The binder covers a largely helical face of its target, a DUF7344 domain-containing protein from Salinigranum halophilum. Nonpolar side chains fill the middle of this surface, with charged residues along its edges and a stretch of strand to one side.

Target sequence: MSSTSGSNRTQLPTGEVDLTADELFSVLSDRRRRCVLSALYREDDQLTRESLTAELAHGTQDDPREAAVHLHHLVLPKLEGTTLVSCPNEELVALTSDGSSVATWLDAVT

Starting design, a 73-residue minibinder: SEEEIEELVEELLELVASGEVDEERFKELIKKLKKKMSILQLAPVVLRVALKTGADDKQIKELKKRFFEIISQ

Predicted structure:
């Protein structure tokens, strides 16, 4: 039995993703989450948490400590929870297949 | 039919770009688009419009709220 419910997949020009319309809208309504997805896309789908923190701080004009707190407590939990990123170990953050489709689309529309 | 969708999306883009989104006009455009595509296709279109017009997070969240209120009716 599949872990997804039939045809609930959002259709992007860059590929279908296993997200409902509500999930996609929720994820992309936060500039920090968009910044992280865009940074991962630019860096070949993978970055260390340290590098990603620097990208987030730069992209949101936050100091690096605030960016690290936001990344750890708010941004990554949501992106992992929607399966757009995975964290293979304590230091790496990577786009999943769905994350790559969303991030590619995001780059094309911004 | 693709031309009709493009025209509706352009009208939606102009509406959102104007800043103050007329609720009745937004509802009308969303309902017309809903007849031509699934909700799973339409949500990315609305997001694209918001992002291309430079909407901030608050504006995107407001558009999300309005969008889902309309499609839940």
């Amino acid at each position: 039995m599949s872990s997804t419910s039939g045809s609930n997949r959002t259709q992007l020009p860059t590929g279908e993703v296993d997200l409902t319309a509500d999930e996609l809208f929720s994820v992309l309504s936060d500039r920090r989450r968009r910044c992280v997805l865009s940074a991962l896309y630019r860096e070949d789908d993978q970055l260390t948490r340290e590098s990603l923190t620097a990208e987030l701080a730069h992209g949101t004009q936050d100091d690096p400590r605030e960016a690290a707190v936001h990344l750890h407590h708010l941004v990554l939990p949501k992106l992992e929870g929607t399966t757009l990123v995975s964290c293979p170990n304590e230091e790496l953050v990577a786009l999943t297949s769905d994350g790559s489709s969303v991030a590619t689309w995001l780059d094309a529309v911004t | 039919s693709e031309e009709e969708i493009e025209e509706l999306v352009e009208e939606l883009l102009e509406l959102v770009a104007s800043g103050e989104v007329d609720e009745e006009r937004f509802k009308e455009l969303i309902k017309k688009l809903k007849k031509k595509m699934s909700i799973l296709q339409l949500a990315p279109v609305v997001l694209r419009v918001a992002l291309k017009t430079g909407a901030d997070d608050k504006q995107i969240k407001e558009l999300k709220k309005r969008f889902f209120e309309i499609i839940s009716q």

All structures and binding effects described here come from computation, and none is measured in a laboratory.

At the start, the binder's third helix reaches from target Thr10 and Leu12 across Leu24, Phe25 and Leu28 to Trp105 and Val109. Its fourth helix also lies against Phe25 and forms salt bridges, from Lys64 to target Asp22 and from Asp57 to target Arg34. Each mutant is compared with the baseline, the best design up to that point.

The first mutant carries Glu20→Asn and Pro44→Ile. Predicted verdict: a gain. Binder Pro44 rests on target Thr10 and Leu12, whereas isoleucine keeps Leu12 and reaches Leu24 and Trp105. Nearby, binder Leu40 moves from target Asn8, Arg9 and Thr10 to Ala21. Isoleucine offers more nonpolar surface and restores a helical backbone NH, which may explain the gain. Binder loop position 20 makes no lasting contact either way, though its contribution cannot be separated. Both replacements enter the baseline.

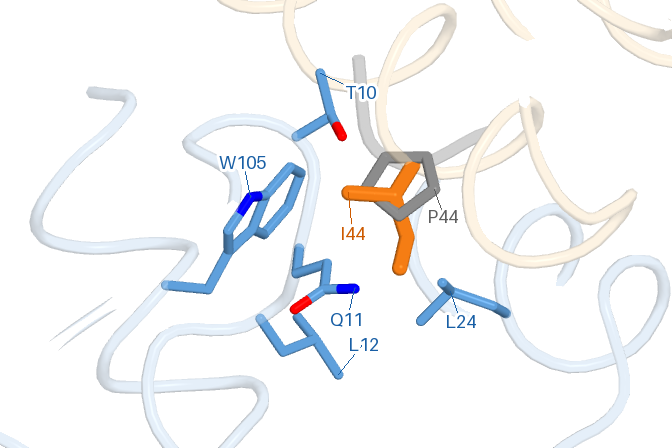
Pro44→Ile beside target Thr10, Leu12, Leu24 and Trp105, with the old side chain gray, the new one orange and target residues blue. Throughout, dashed lines are the polar contacts of just the one model drawn; the text follows the consensus of the predictions, so the two can differ.

Think of Ile44→Tyr with Lys61→Tyr as roughly neutral for predicted binding. Tyr44 keeps the isoleucine's contacts and adds target Pro13, while Tyr61 only grazes target Ser29, where the lysine sits snugly. Binder Ile60 also loses target Phe25. There appears to be room for a ring at position 44, although small gains and losses may cancel. The baseline stays.

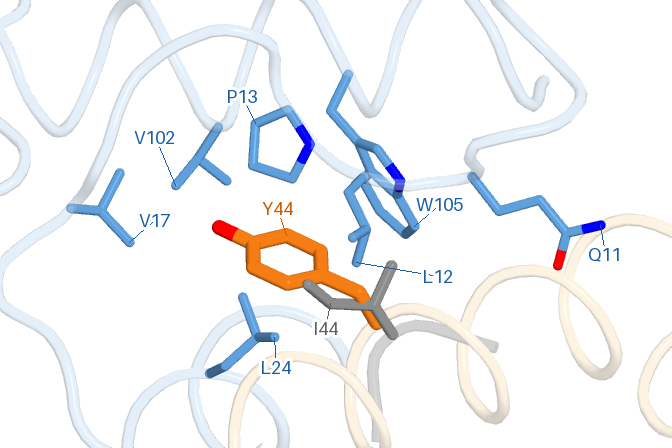
Ile44→Tyr with target Leu12, Pro13, Leu24 and Trp105.

As far as predicted binding goes, Leu47→Tyr with Lys61→His is severely detrimental. Binder Leu47 normally nestles among target Leu24, Phe25 and Leu28, and Lys61 meets Ser29. The mutant cannot be placed reliably on the target, so its contacts are unknown. Since the previous mutant tolerates a ring at 61, suspicion falls on fitting a bulky, hydroxyl-bearing ring into the nonpolar site at 47.

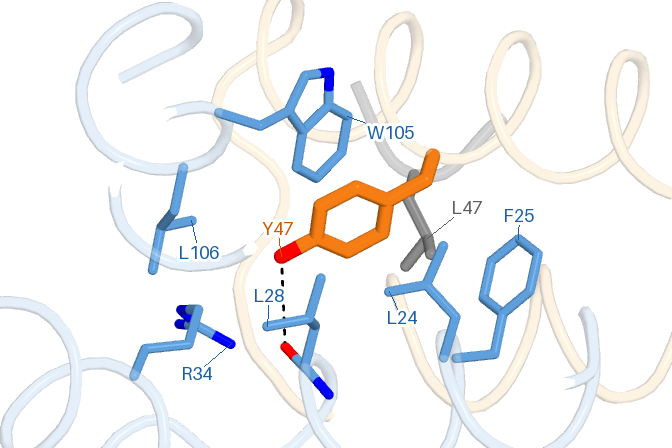
Leu47→Tyr among target Leu24, Phe25, Leu28 and Trp105.

Next come Ile39→Ala and Phe68→Tyr. Predicted verdict: a large loss. Binder Phe68 covers target Ala21, Asp22 and Phe25, but the tyrosine finds no steady partner here. Position 39 only brushes target Ala21 before and after, and binder Leu40 shifts from Ala21 to Leu24. The lost aromatic packing may matter in this setting, as may the removal of isoleucine's bulk from the binder's own fold.

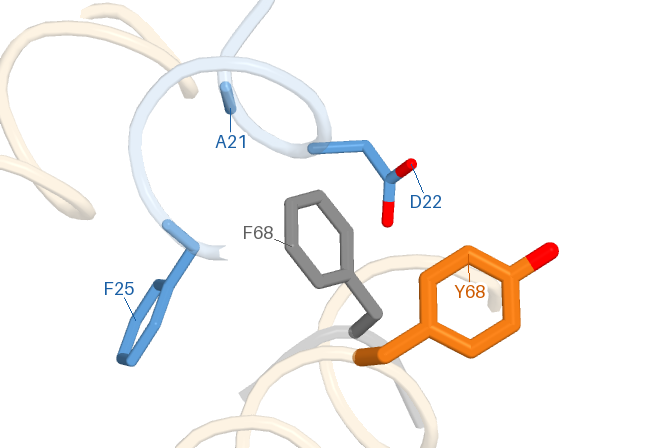
Phe68→Tyr near target Ala21, Asp22 and Phe25.

Think of Leu40→Glu with Lys64→Arg as a predicted downgrade. Binder position 40 trades a nonpolar contact with target Ala21 for a charged side chain against Thr20. Arg64 preserves the salt bridge to target Asp22 and the contact with Phe25, but drops the lysine's hydrogen bond to Ser26. Binder Val46 and Ile60 also leave Phe25, although Leu63 reaches it. Looser nonpolar packing is a plausible cause, and either replacement could be responsible.

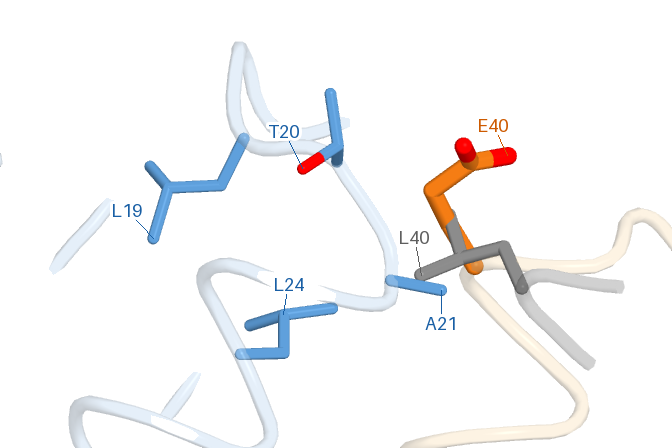
Leu40→Glu beside target Thr20, Ala21 and Leu24.

For modelled binding, Ala43→Leu with Phe68→Tyr is beneficial. Leu43 keeps the alanine's contacts with target Ala21 and Phe25 and extends to Asp22. Tyr68 gives up the phenylalanine's packing and hydrogen-bonds to Asp22. Leucine thus touches the very residues that Phe68 leaves, which may be why tyrosine is acceptable here but fares poorly alongside Ile39→Ala. Binder Ile44 shifts from target Leu12 and Leu24 to Thr10 and Ala21, and Leu47 now touches Trp105. Both replacements join the baseline.

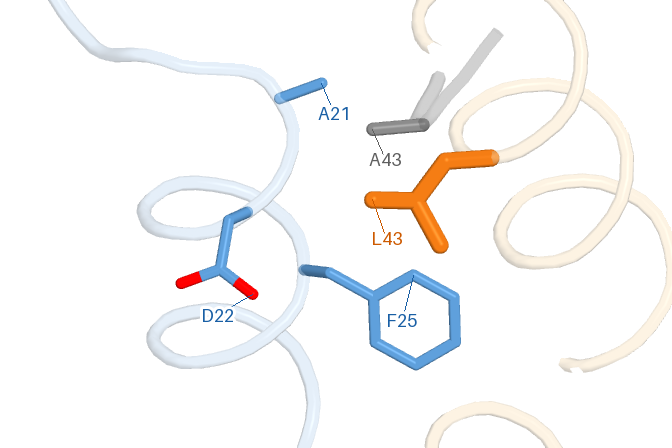
Ala43→Leu with target Ala21, Asp22 and Phe25.

The following mutant pairs Leu51→Met with Ile60→Tyr. Predicted verdict: a heavy loss. Binder Leu51 lies against target Arg34, Trp105 and Val109; methionine leaves Trp105 and reaches Leu106 and Thr110. Tyr60 retains target Ser29 but loses Phe25. Binder Asp57, though unchanged, loses both its salt bridge to Arg34 and its hydrogen bond to the Arg31 backbone. The new shapes seem to disturb nonpolar packing and the neighboring polar anchor together.

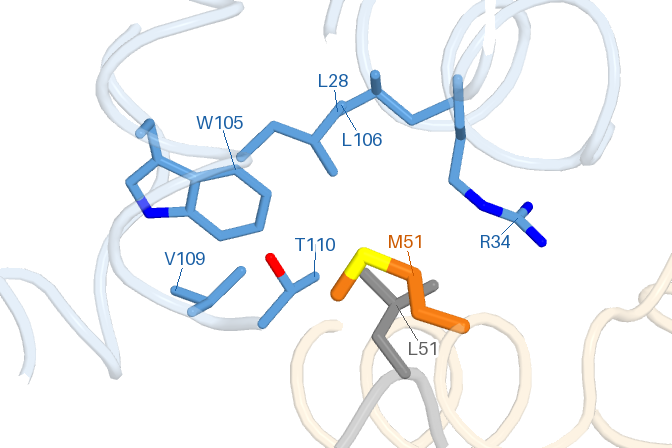
Leu51→Met among target Arg34, Trp105, Leu106, Val109 and Thr110.

Think of Lys64→Tyr with Tyr68→Ile as a major downgrade to predicted binding. Binder Lys64 holds target Asp22 through a salt bridge and a backbone hydrogen bond. Tyr64 still hydrogen-bonds to Asp22 and touches Phe25, but has no charge to offer. Ile68 cannot reproduce the tyrosine's hydrogen bond and makes no persistent contact. A weaker hold on Asp22 from both positions probably accounts for the decline.

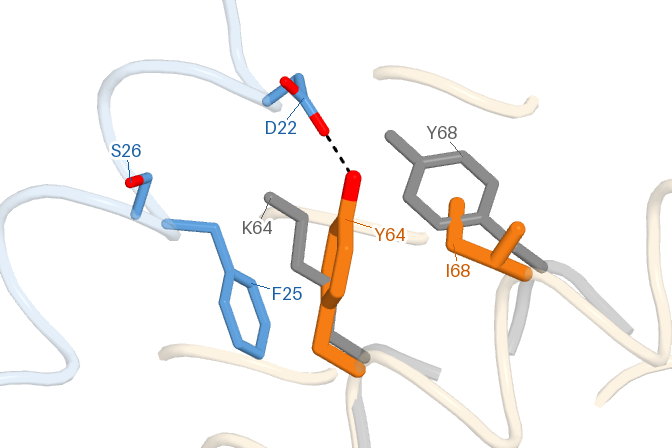
Lys64→Tyr and Tyr68→Ile near target Asp22, Phe25 and Ser26.

As far as computed binding goes, Leu51→Phe with Ile60→Glu is strongly detrimental. No dependable arrangement of the complex emerges, so any explanation rests on the baseline. There, a rigid ring might crowd the leucine's place between target Arg34, Trp105 and Val109, while glutamate would put a charge where isoleucine covers target Phe25.

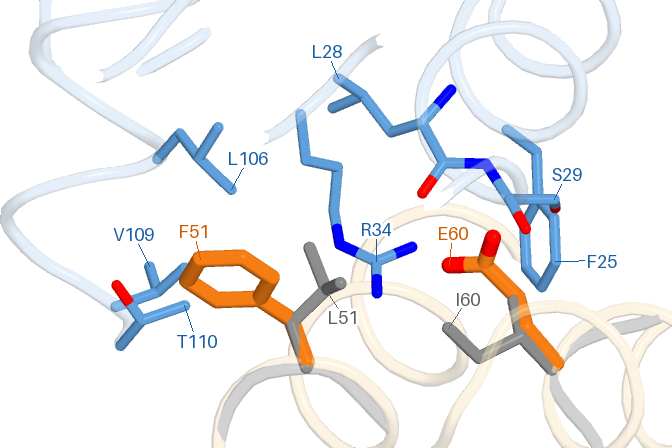
Leu51→Phe and Ile60→Glu, laid onto the baseline's pose, near target Phe25, Ser29, Arg34 and Val109.

Another mutant combines Leu47→Val and Leu51→Ser. Predicted verdict: a large loss. In the baseline, these binder leucines together cover the patch running from target Leu24, Phe25 and Leu28 to Trp105 and Val109. Valine is shorter, and serine is both small and polar, so the patch would probably be underfilled. The mutant's position on the target is too uncertain to confirm this.

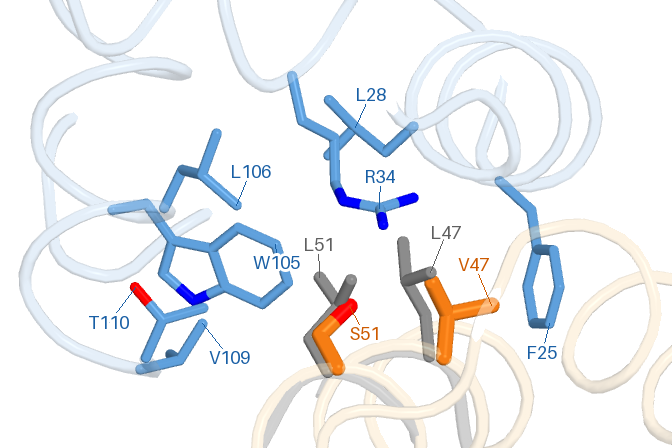
Leu47→Val and Leu51→Ser, superimposed on the baseline's pose, with target Phe25, Leu28, Trp105 and Val109.

Think of Arg48→Pro with Leu51→Ala as a steep predicted downgrade. Binder Arg48 and Leu51 both lean on target Trp105 and Val109, and the mutant yields no trustworthy binding geometry. Alanine removes most of the leucine's nonpolar surface. Proline sacrifices the arginine's long side chain and may also kink the third helix, so the damage could involve the fold as well as the interface.

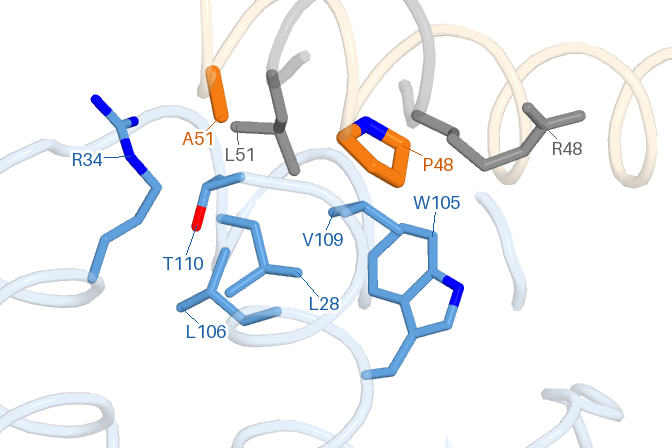
Arg48→Pro and Leu51→Ala, placed in the baseline's pose, near target Arg34, Trp105 and Val109.

In terms of predicted binding, Leu51→Tyr with Lys64→Met is highly detrimental. The binder settles in a different orientation. Tyr51 hydrogen-bonds to target Arg34 and touches Val109 and Thr110, but lacks the leucine's contact with Trp105. Met64 lies against target Phe25, Leu28 and Ser29, without the lysine's bonds to Asp22. The new contacts apparently do not make up for those lost at opposite ends of the interface.

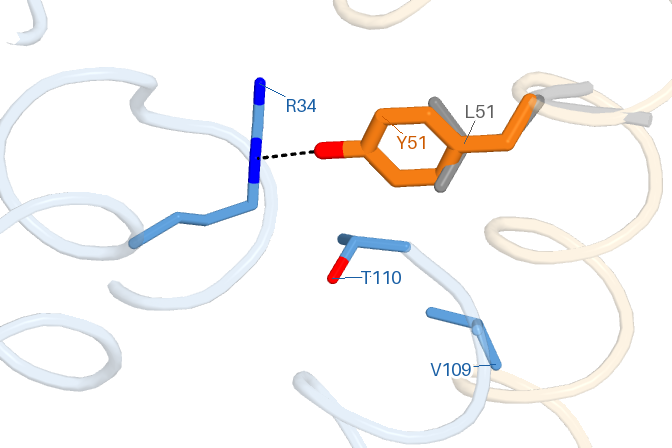
Leu51→Tyr with target Arg34, Val109 and Thr110, the old binder being laid onto the new pose.

Next are Ile44→Val and Lys64→Glu. Predicted verdict: a large loss. Binder Ile44 sits against target Thr10 and Ala21, whereas the shorter valine only skims these residues, Leu12 and Trp105. Glu64 still touches target Phe25, but puts a negative charge beside Asp22 in place of the salt bridge. Turning that attraction into repulsion is the likelier cause, though this pair alone cannot establish it.

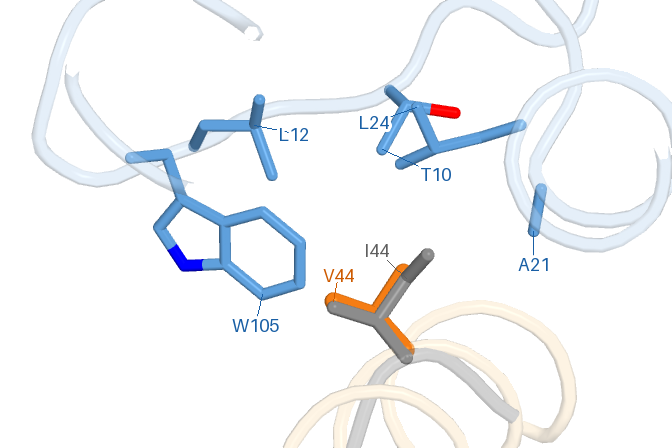
Ile44→Val near target Thr10, Leu12, Ala21 and Trp105.

Think of Leu47→Met with Leu51→Tyr as a severe downgrade to expected binding. This mutant has no reliable placement from which to read contacts. It alters both binder leucines that meet target Trp105, substituting a flexible, unbranched chain at 47 and a large ring at 51. Poor shape matching is a reasonable guess, consistent with the other mutants at these positions.

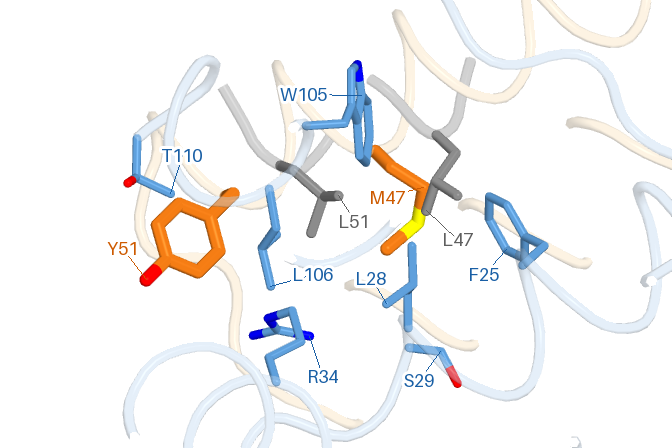
Leu47→Met and Leu51→Tyr with target Phe25, Leu28, Arg34 and Trp105.

As far as predicted binding goes, Arg48→Glu with Asp57→Glu is very detrimental. Glu48 keeps target Trp105 and Val109 and even gains a salt bridge to Arg9. Glu57, however, loses the aspartate's salt bridge to target Arg34 and its hydrogen bond to the Arg31 backbone, while staying near the like-charged Asp30. One extra methylene seems enough to misplace the carboxylate, although the charge reversal at 48 may contribute.

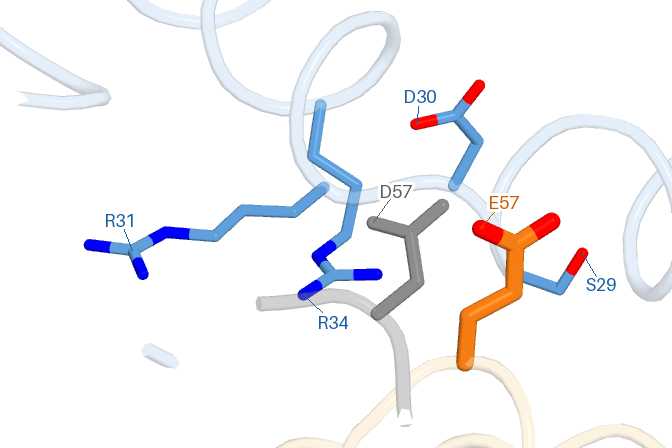
Asp57→Glu beside target Asp30, Arg31 and Arg34.

Ile44→Val appears again, now with Asp56→Ser. Predicted verdict: about neutral. Val44 exchanges the isoleucine's contacts with target Thr10 and Ala21 for Trp105, and binder loop position 56 has no steady partner in either form. Valine's acceptability here points to Lys64→Glu as the main problem in the earlier valine mutant. The baseline is retained.

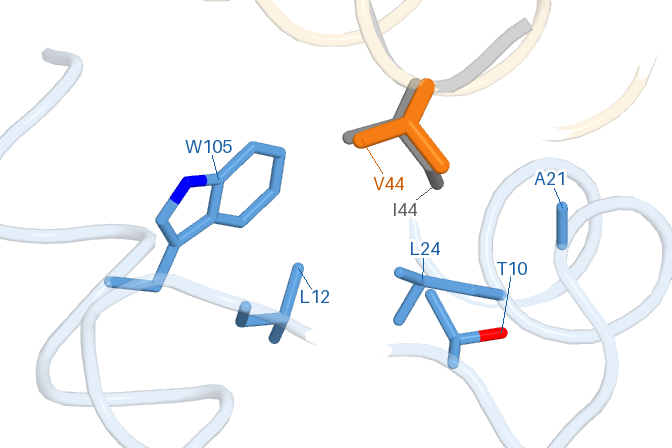
Ile44→Val with target Thr10, Ala21, Leu24 and Trp105.

The best design overall carries Glu20→Asn, Ala43→Leu, Pro44→Ile and Phe68→Tyr. It is predicted to bind far better than the starting design, and its interface is modelled with confidence.

Final sequence: SEEEIEELVEELLELVASGNVDEERFKELIKKLKKKMSILQLLIVVLRVALKTGADDKQIKELKKRFYEIISQ

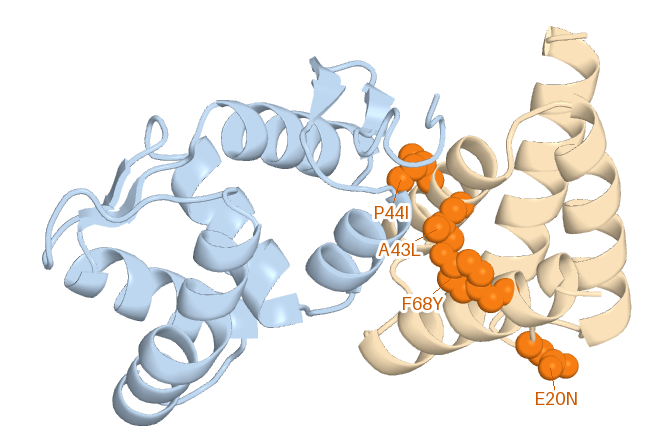
The whole final complex, with the target pale blue, the binder pale orange and side chains that differ from the start as orange spheres.

The predictions favor a binder that covers target Phe25, Leu28, Trp105 and Val109 with well-fitted aliphatic side chains. Leucines at binder positions 47 and 51 appear central: every mutant altering either fares much worse, though always with a second replacement present. Leu43, Val46 and Ile60 surround Phe25, Leu40 covers Ala21, and Arg48 lies along Trp105 and Val109. Position 44 is more forgiving, with isoleucine preferred to the starting proline and tyrosine or valine apparently tolerated.

At the edges, the predictions favor lysine at binder position 64 against target Asp22, and the short aspartate at 57 against target Arg34 and the Arg31 backbone. Tyrosine at 68 adds a hydrogen bond to Asp22, but is supported only in company with Leu43. The changes to avoid are resizing the central leucines, putting proline in the middle of the third helix, introducing acidic side chains at 40 or 60, lengthening Asp57, and removing or reversing the positive charge at 64.